Tuning a nanobody against a bacterial URO-D domain protein

The surface this nanobody covers is a patch of helices and adjoining loops, with many charged side chains, on a bacterial uroporphyrinogen decarboxylase (URO-D) domain-containing protein. All structures and binding effects here are computed, not measured.

Target sequence: MAGDVYRPSGFWCPFFHYVADFFGMENYFVKMYTHPEVVHAVTRHVVDFHLEANRRFFAAAGDEIDAYFFGNDFGTQRGLLISREMMAEFIFPYFRQLTALAHESGYHVILHSCGSIYDVIPDLIDMGVDALHPLQARAANMEAERLAADFGGELAFIGGIDTQDLLVNGKPDDISADVERIKRLLGPRLVVSPSHEAVLPNVSPRNLLAMAQAARR

Starting nanobody: EVQLVESGGGVVQPGGSLRLSCAASGFTFSKRNMSWVRQAPGKGPEWVSYIYHDGDLTRYADSVKGRFTISRDNSKNTLYLQMNSLRPEDTALYYCAKPGYRDELGRYDLSSQGTLVTVSS

Computed backbone of the complex, before any changes:
């Protein structure tokens, strides 16, 4: 039991959200154009804190964990919150420092990012993301078939079960069938979980059990 | 199996031009960003250029800006490097590579044979 559990951990570091909260979302986007040096300065300070926190944590954790798990929500249901060009300037340089630290420490990297992030998955692979969580099944271009065709064999996947409709409104047999479909498409690099981080109170225990039982088969 | 096969190297005089090609297979080339990396005799690897999977963004090392042009043809799974105004210090084995996080550490995954470019009088 305990020795067979994959153990993700680490200080989460949602620096995109922290910096956005610091400026306010609208002002953040304006400052990217008008005062990019200020945005970089604030982002650097936030990320430097988390790099040091994680450096200390990883040194203490050693072999007790298997992966660095952190999140930055880059997408809406329809696409990216900011353009790929803006991400390349204001996000990616800091993002890759976090992933490099995790890899240098011997860990895989799991990224949590809700929404449609399809357009930057190639960049996430380049930057050392080993697994994506959660695959928001109903977000644009995030269906399992497309991800398998475009990225099969290059990423592991965590999630893919639709929490917005299927887990809430479906029946246990529908859940089991969808789990089998996702396992077939995404293969052995799949960890079955809900497509959102939190399971909503309106998801029935029977449907959660069906998902768990189908995943274990 | 991932394969990257470089070609187009050769011996050229200073000021000359060469065009390198890289044939890719074993992965979805059109969905991966790509780089050129070179290694001069007795030196460590040096990043040369980078291109987005769709070709919309290119980047270059300062030492080659204005002289080298990276491009790709996704329909042919081929990456290119046009090298103009070549200098003796451009002499190196040239590799195409998939970018990775170790690139910042100077540790590139160079699993191919490369193609040799020699610039000399």
């Amino acid at each position: 039991m305990a020795g067979d559990v994959y153990r993700p951990s680490g200080f989460w570091c949602p620096f995109f959200h922290y910096v956005a909260d610091f400026f306010g979302m609208e002002n953040y986007f304006v400052k990217m154009y008008t005062h990019p040096e200020v945005v970089h300065a604030v982002t650097r300070h936030v990320v430097d804190f988390h790099l040091e926190a994680n450096r200390r944590f990883f040194a203490a954790a050693g072999d007790e964990i298997d992966a660095y798990f952190f999140g930055n929500d880059f997408g809406t249901q329809r696409g990216l919150l900011i353009s790929r060009e803006m991400m390349a300037e204001f996000i990616f340089p800091y993002f890759r420092q976090l992933t490099a630290l995790a890899h240098e420490s011997g860990y895989h990297v799991i990224l949590h990012s809700c929404g449609s992030i399809y357009d930057v998955i190639p960049d996430l692979i380049d930057m050392g993301v080993d697994a994506l969580h959660p695959l928001q099944a109903r977000a644009a271009n995030m269906e399992a078939e497309r991800l398998a065709a475009d990225f099969g064999g290059e990423l592991a996947f965590i999630g893919g079960i639709d929490t917005q409709d299927l887990l809430v409104n479906g029946k246990p047999d529908d859940i089991s069938a969808d789990v089998e479909r996702i396992k077939r498409l995404l293969g052995p690099r799949l960890v079955v979980s809900p497509s959102h981080e939190a399971v909503l109170p309106n998801v029935s225990p029977r449907n959660l059990l069906a998902m768990a039982q189908a995943a274990r088969r | 199996e991932v394969q990257l096969v470089e070609s187009g190297g050769g011996v050229v005089q200073p000021g000359g031009s060469l065009r390198l090609s890289c044939a890719a297979s074993g992965f979805t080339f059109s969905k991966r960003n790509m780089s050129w990396v070179r290694q001069a005799p007795g030196k460590g690897p040096e990043w040369v250029s980078y291109i987005y999977h769709d070709g919309d963004l290119t980047r270059y090392a300062d030492s080659v800006k204005g002289r080298f042009t990276i491009s790709r043809d996704n329909s042919k799974n081929t990456l290119y490097l046009q090298m103009n105004s070549l200098r003796p210090e451009d002499t190196a084995l040239y590799y195409c590579a998939k970018p990775g996080y170790r690139d910042e550490l100077g540790r590139y995954d160079l699993s191919s044979q490369g193609t040799l470019v020699t610039v000399s009088s």

Numbering runs sequentially along each chain rather than following an antibody scheme. Each round makes substitutions in the template, meaning the best binder design so far.

Round 1 tries L105Y, and the predicted effect is negative. The binder's leucine only grazes target E104. Tyrosine is bulkier and adds a hydroxyl, but the variant cannot be placed reliably on the target, and such a marginal contact does not explain the loss.

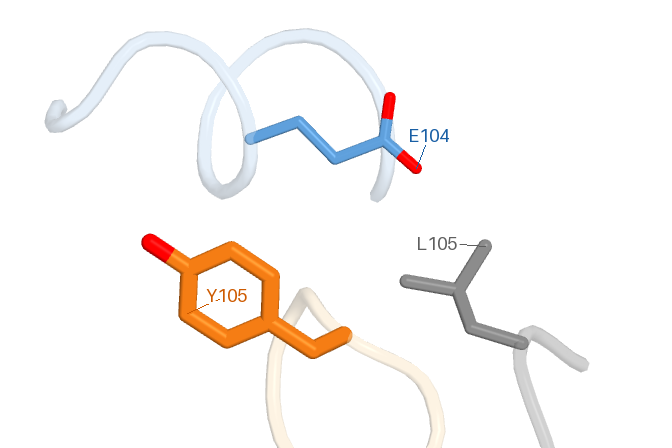
L105Y beside target E104, with the old side chain in gray, the new one in orange and target residues in blue. Here and below, any dashes link polar atoms that lie close in one sampled model; only those that persist from model to model count as bonds in the text.

In round 2, N33S gives a poorer predicted binder. The asparagine hydrogen bonds to target D123 and D126 and also rests against D126. Serine can donate a hydrogen bond too, but it is probably too short to span these carboxylates.

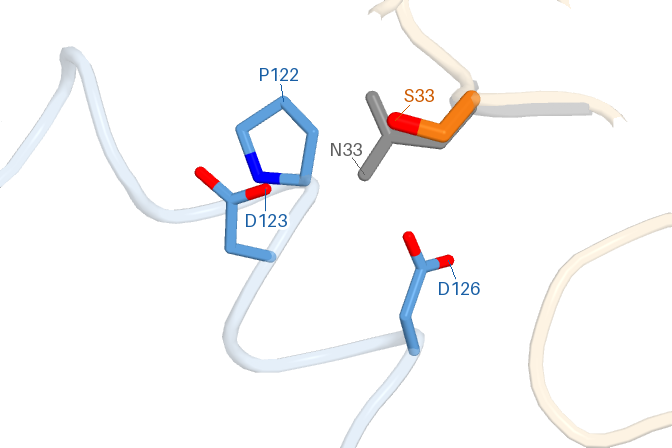
N33S with target P122, D123 and D126.

Round 3 makes Y101T, which is predicted to be damaging. The tyrosine lies against target A100, H103 and G128, while its backbone hydrogen bonds to the backbone of target D126. Threonine could in principle keep the backbone bond, so the likelier cost is the broad contact surface of the ring.

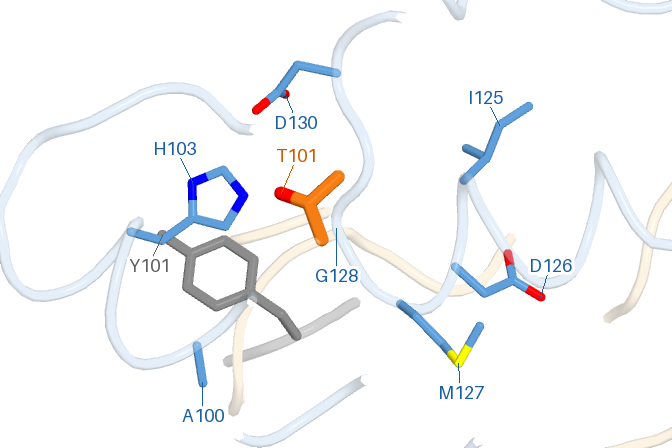
Y101T among target A100, H103, D126 and G128.

D54E, in round 4, is computed to be unfavorable. Binder D54 forms a salt bridge with target R84. Glutamate keeps the charge but adds a methylene, and although its placement is uncertain, the result suggests that the reach of the carboxylate matters.

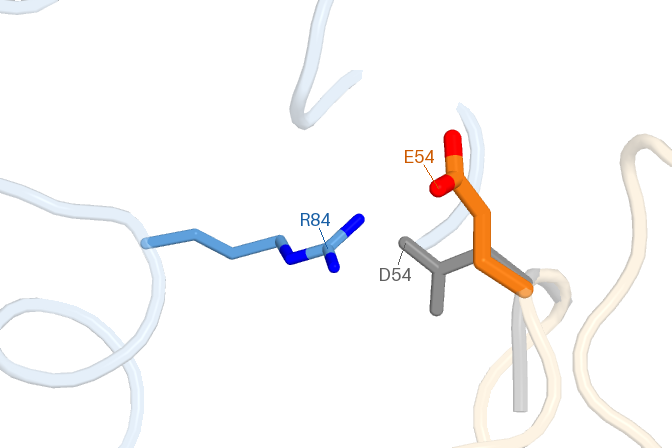
D54E next to target R84.

Round 5 brings Y52M, which is expected to reduce affinity. Binder Y52 also sits against target R84. An aromatic ring offers arginine a flat, electron-rich surface, which a flexible methionine may be unable to replace.

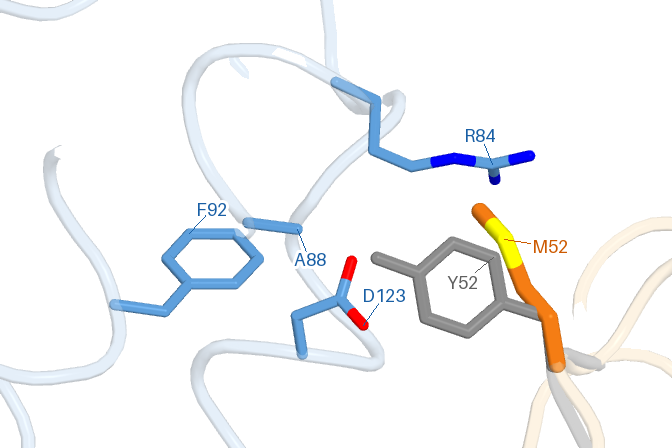
Y52M with target R84, A88, F92 and D123.

Round 6 combines N33E and Y50R, and the predicted effect is negative. In the template, N33 hydrogen bonds to target D123 and D126, while Y50 only brushes them. Glutamate would put a negative charge where a donor faces these acids. Arginine at 50 looks complementary to them, but its own effect cannot be separated here.

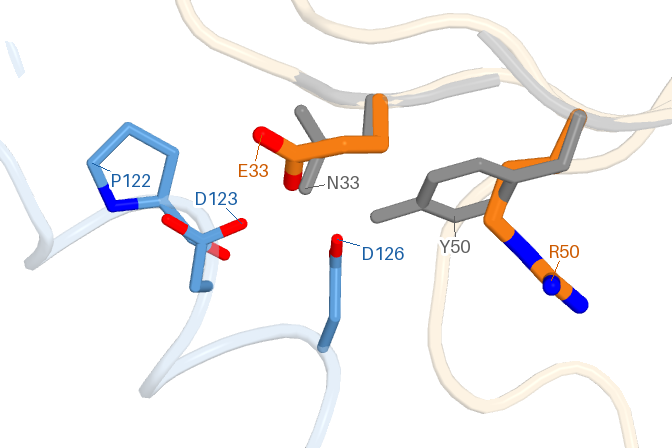
N33E and Y50R near target P122, D123 and D126.

Round 7 pairs P99R with L105H and yields a poorer predicted binder. Binder P99 rests on target D126, and L105 is at the fringe by target E104. An arginine might suit the aspartate's charge, but it may also crowd the site or loosen a loop that proline restrains. Either substitution could be responsible, and the starting design remains the template.

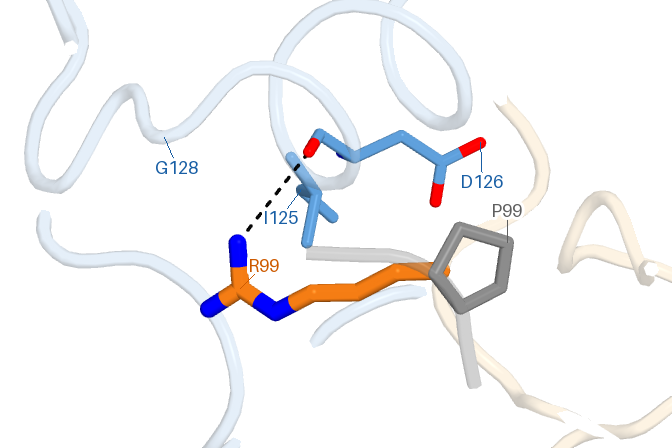
P99R with target I125, D126 and G128.

Round 8 introduces H53Y and Y101W, together predicted to be advantageous. Like the histidine, Y53 hydrogen bonds to target R84 and lies against P122, but the longer side chain also makes a hydrogen bond to the backbone of target D119. W101 keeps the tyrosine's contacts with target A100, H103 and G128 and the backbone bond to D126, and its larger ring extends to target E104.

Elsewhere, the salt bridge from binder E104 to target R96 disappears. The added hydrogen bond and aromatic surface plausibly outweigh that loss, though neither substitution can be credited alone. Both enter the template.

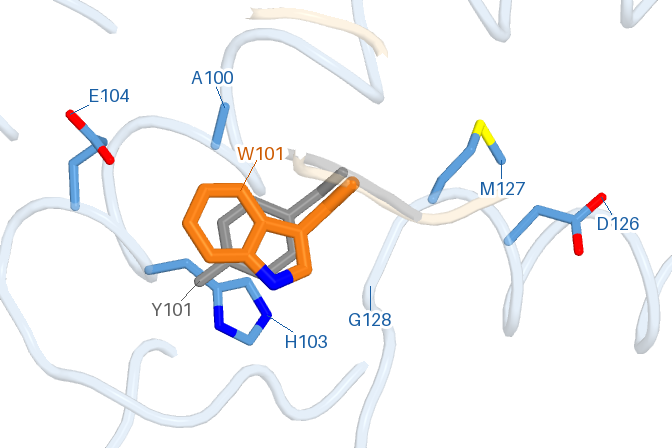
Y101W among target A100, H103, E104, D126 and G128.

In round 9, K31M with R32L is predicted to be severely damaging. Binder K31 hydrogen bonds to target Y118 and lies along D150 and F151, while binder R32 forms salt bridges with target D126 and E154. Methionine and leucine keep some bulk but cannot reproduce these polar interactions, which probably leaves an acidic patch without partners.

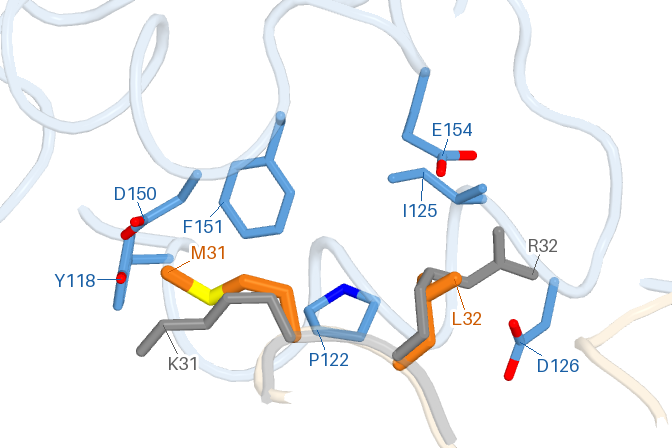
K31M and R32L with target Y118, D126, D150, F151 and E154.

Round 10 tests W101R, a far poorer predicted binder. The tryptophan covers target A100, H103, E104 and G128, and no dependable arrangement emerges with arginine. Taken with the threonine result, this suggests that the site favors a broad aromatic face, which length alone does not supply.

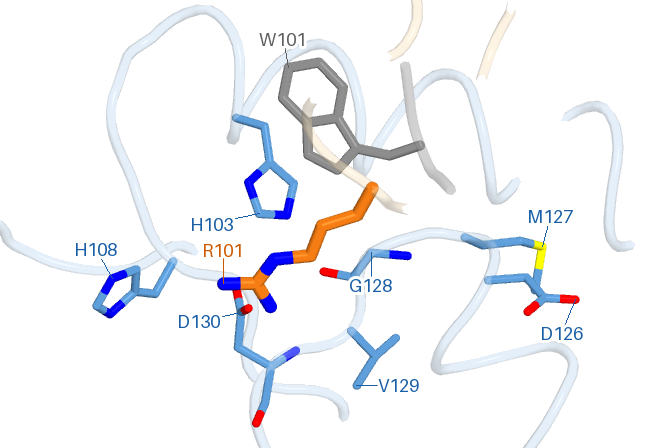
W101R near target H103, D126, G128 and D130.

Round 11 makes R32L and P99A, and the predicted effect is strongly negative. Leucine cannot form the arginine's salt bridges to target D126 and E154, and alanine removes the proline ring that sits against D126. Both variants containing R32L fare badly, which casts suspicion on it, but neither isolates it.

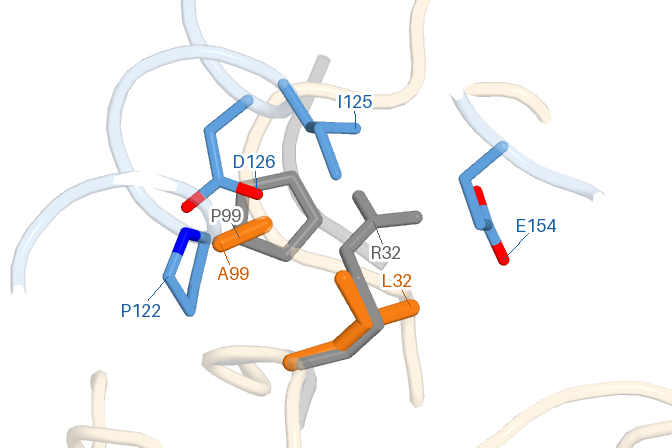
R32L and P99A with target I125, D126 and E154.

G100I, in round 12, is expected to reduce affinity sharply. The glycine makes only glancing contact with target D126, so lost contacts explain little. A branched side chain may lack room here, or the loop may need a backbone shape that glycine adopts more easily.

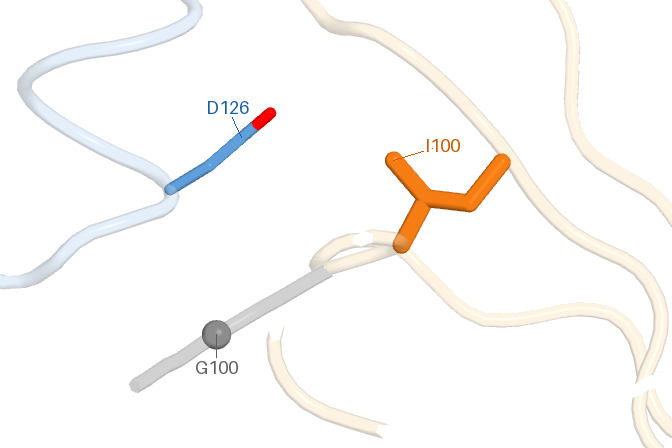
G100I beside target D126.

Round 13 combines W101Y and D103G, which is computed to be highly unfavorable. Returning to tyrosine shrinks the ring that lies over target A100, H103, E104 and G128. Binder D103 has no persistent target contact, but glycine there could make the loop more flexible, so the drop cannot be assigned to position 101 alone. The round 8 design stays as the template.

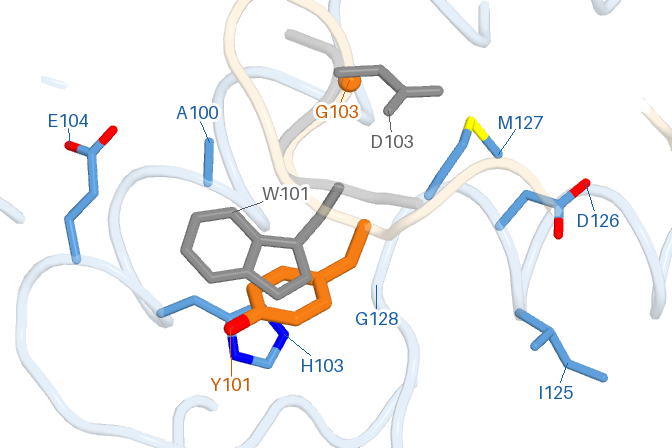
W101Y and D103G with target A100, H103, E104 and G128.

Round 14 tries D56Y, which is expected to enhance affinity. The aspartate forms a salt bridge with target R84, whereas the tyrosine lies against both R84 and target E85. Binder D54 already supplies a countercharge for R84, so an aromatic surface may be worth more than another acid, particularly near the negative E85. Y56 is carried forward.

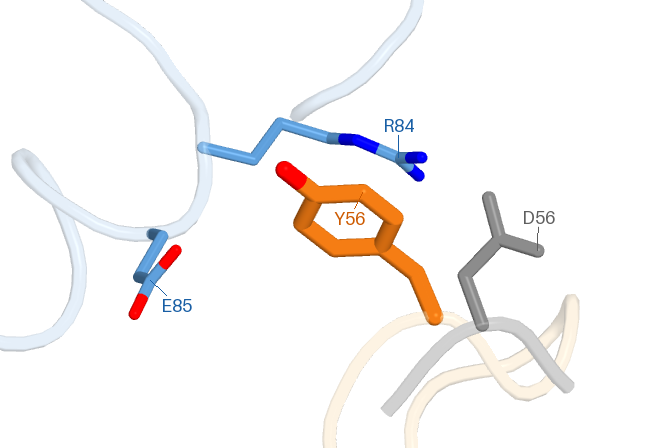
D56Y next to target R84 and E85.

In round 15, D54N gives a much poorer predicted binder. Asparagine is nearly the size of aspartate but lacks the charge for the salt bridge to target R84. With D56 gone, that charge may matter all the more. Alongside D54E, this suggests that position 54 needs both a negative charge and a short reach.

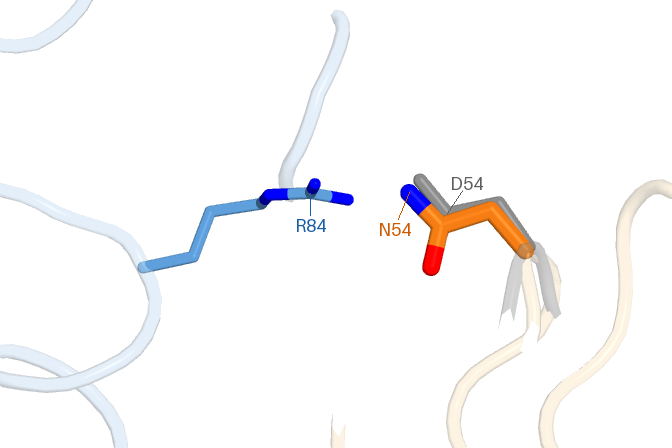
D54N beside target R84.

Round 16 makes T28N, and the predicted effect is positive. The threonine only skims target D150, while the asparagine hydrogen bonds to that residue's backbone. The longer amide side chain probably reaches a partner that the hydroxyl cannot. N28 joins the template.

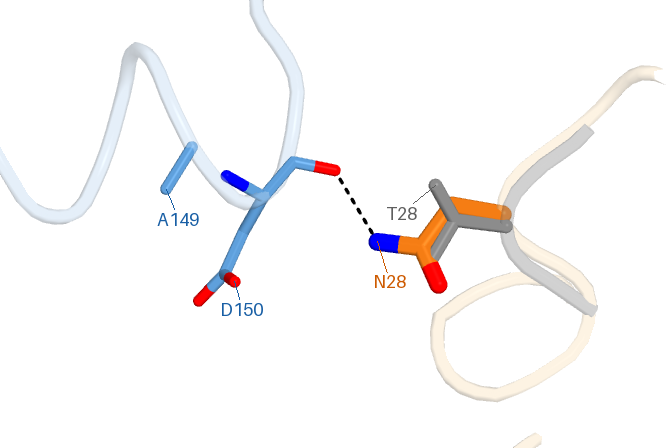
T28N with target A149 and D150.

The best design overall carries T28N, H53Y, D56Y and Y101W. It is a far better predicted binder than the start, and its interface is modelled with confidence. In that model, binder Y56 rests on target R84 without a steady contact to E85, and binder R107 forms a salt bridge with target E104.

Final sequence: EVQLVESGGGVVQPGGSLRLSCAASGFNFSKRNMSWVRQAPGKGPEWVSYIYYDGYLTRYADSVKGRFTISRDNSKNTLYLQMNSLRPEDTALYYCAKPGWRDELGRYDLSSQGTLVTVSS

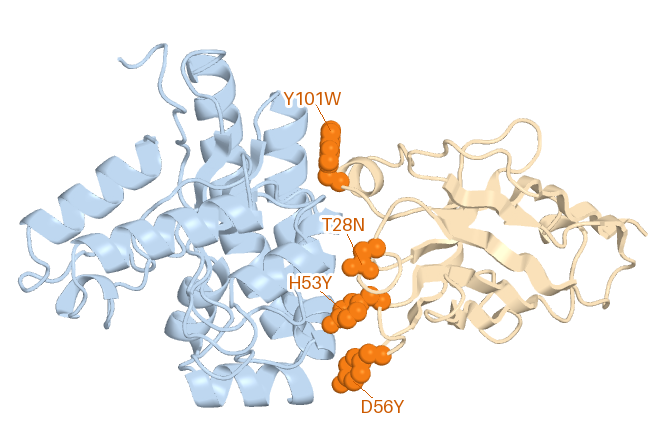
The whole final complex, with the target in pale blue, the binder in pale orange and the side chains that differ from the start as orange spheres.

For this target, the predictions favor positive charges and hydrogen bond donors opposite the acidic patch of D123, D126, D150 and E154. Binder K31, R32 and N33 supply them, with N28 reaching the target backbone nearby. Around target R84, they favor a short acid at binder position 54 accompanied by tyrosines at 52, 53 and 56. Over target A100, H103 and G128, they favor a large aromatic residue at binder position 101, with the compact P99 and G100 left in place before it.

The predictions argue against resizing or neutralizing binder D54, shortening N33, removing the rings at 52 or 101, and adding bulk at 100 or 105. Hydrophobic replacements for the basic residues at 31 and 32 also look risky, though that evidence comes only from combined substitutions. The favored changes extend aromatic contact or reach an extra backbone hydrogen bond while keeping the central polar network intact.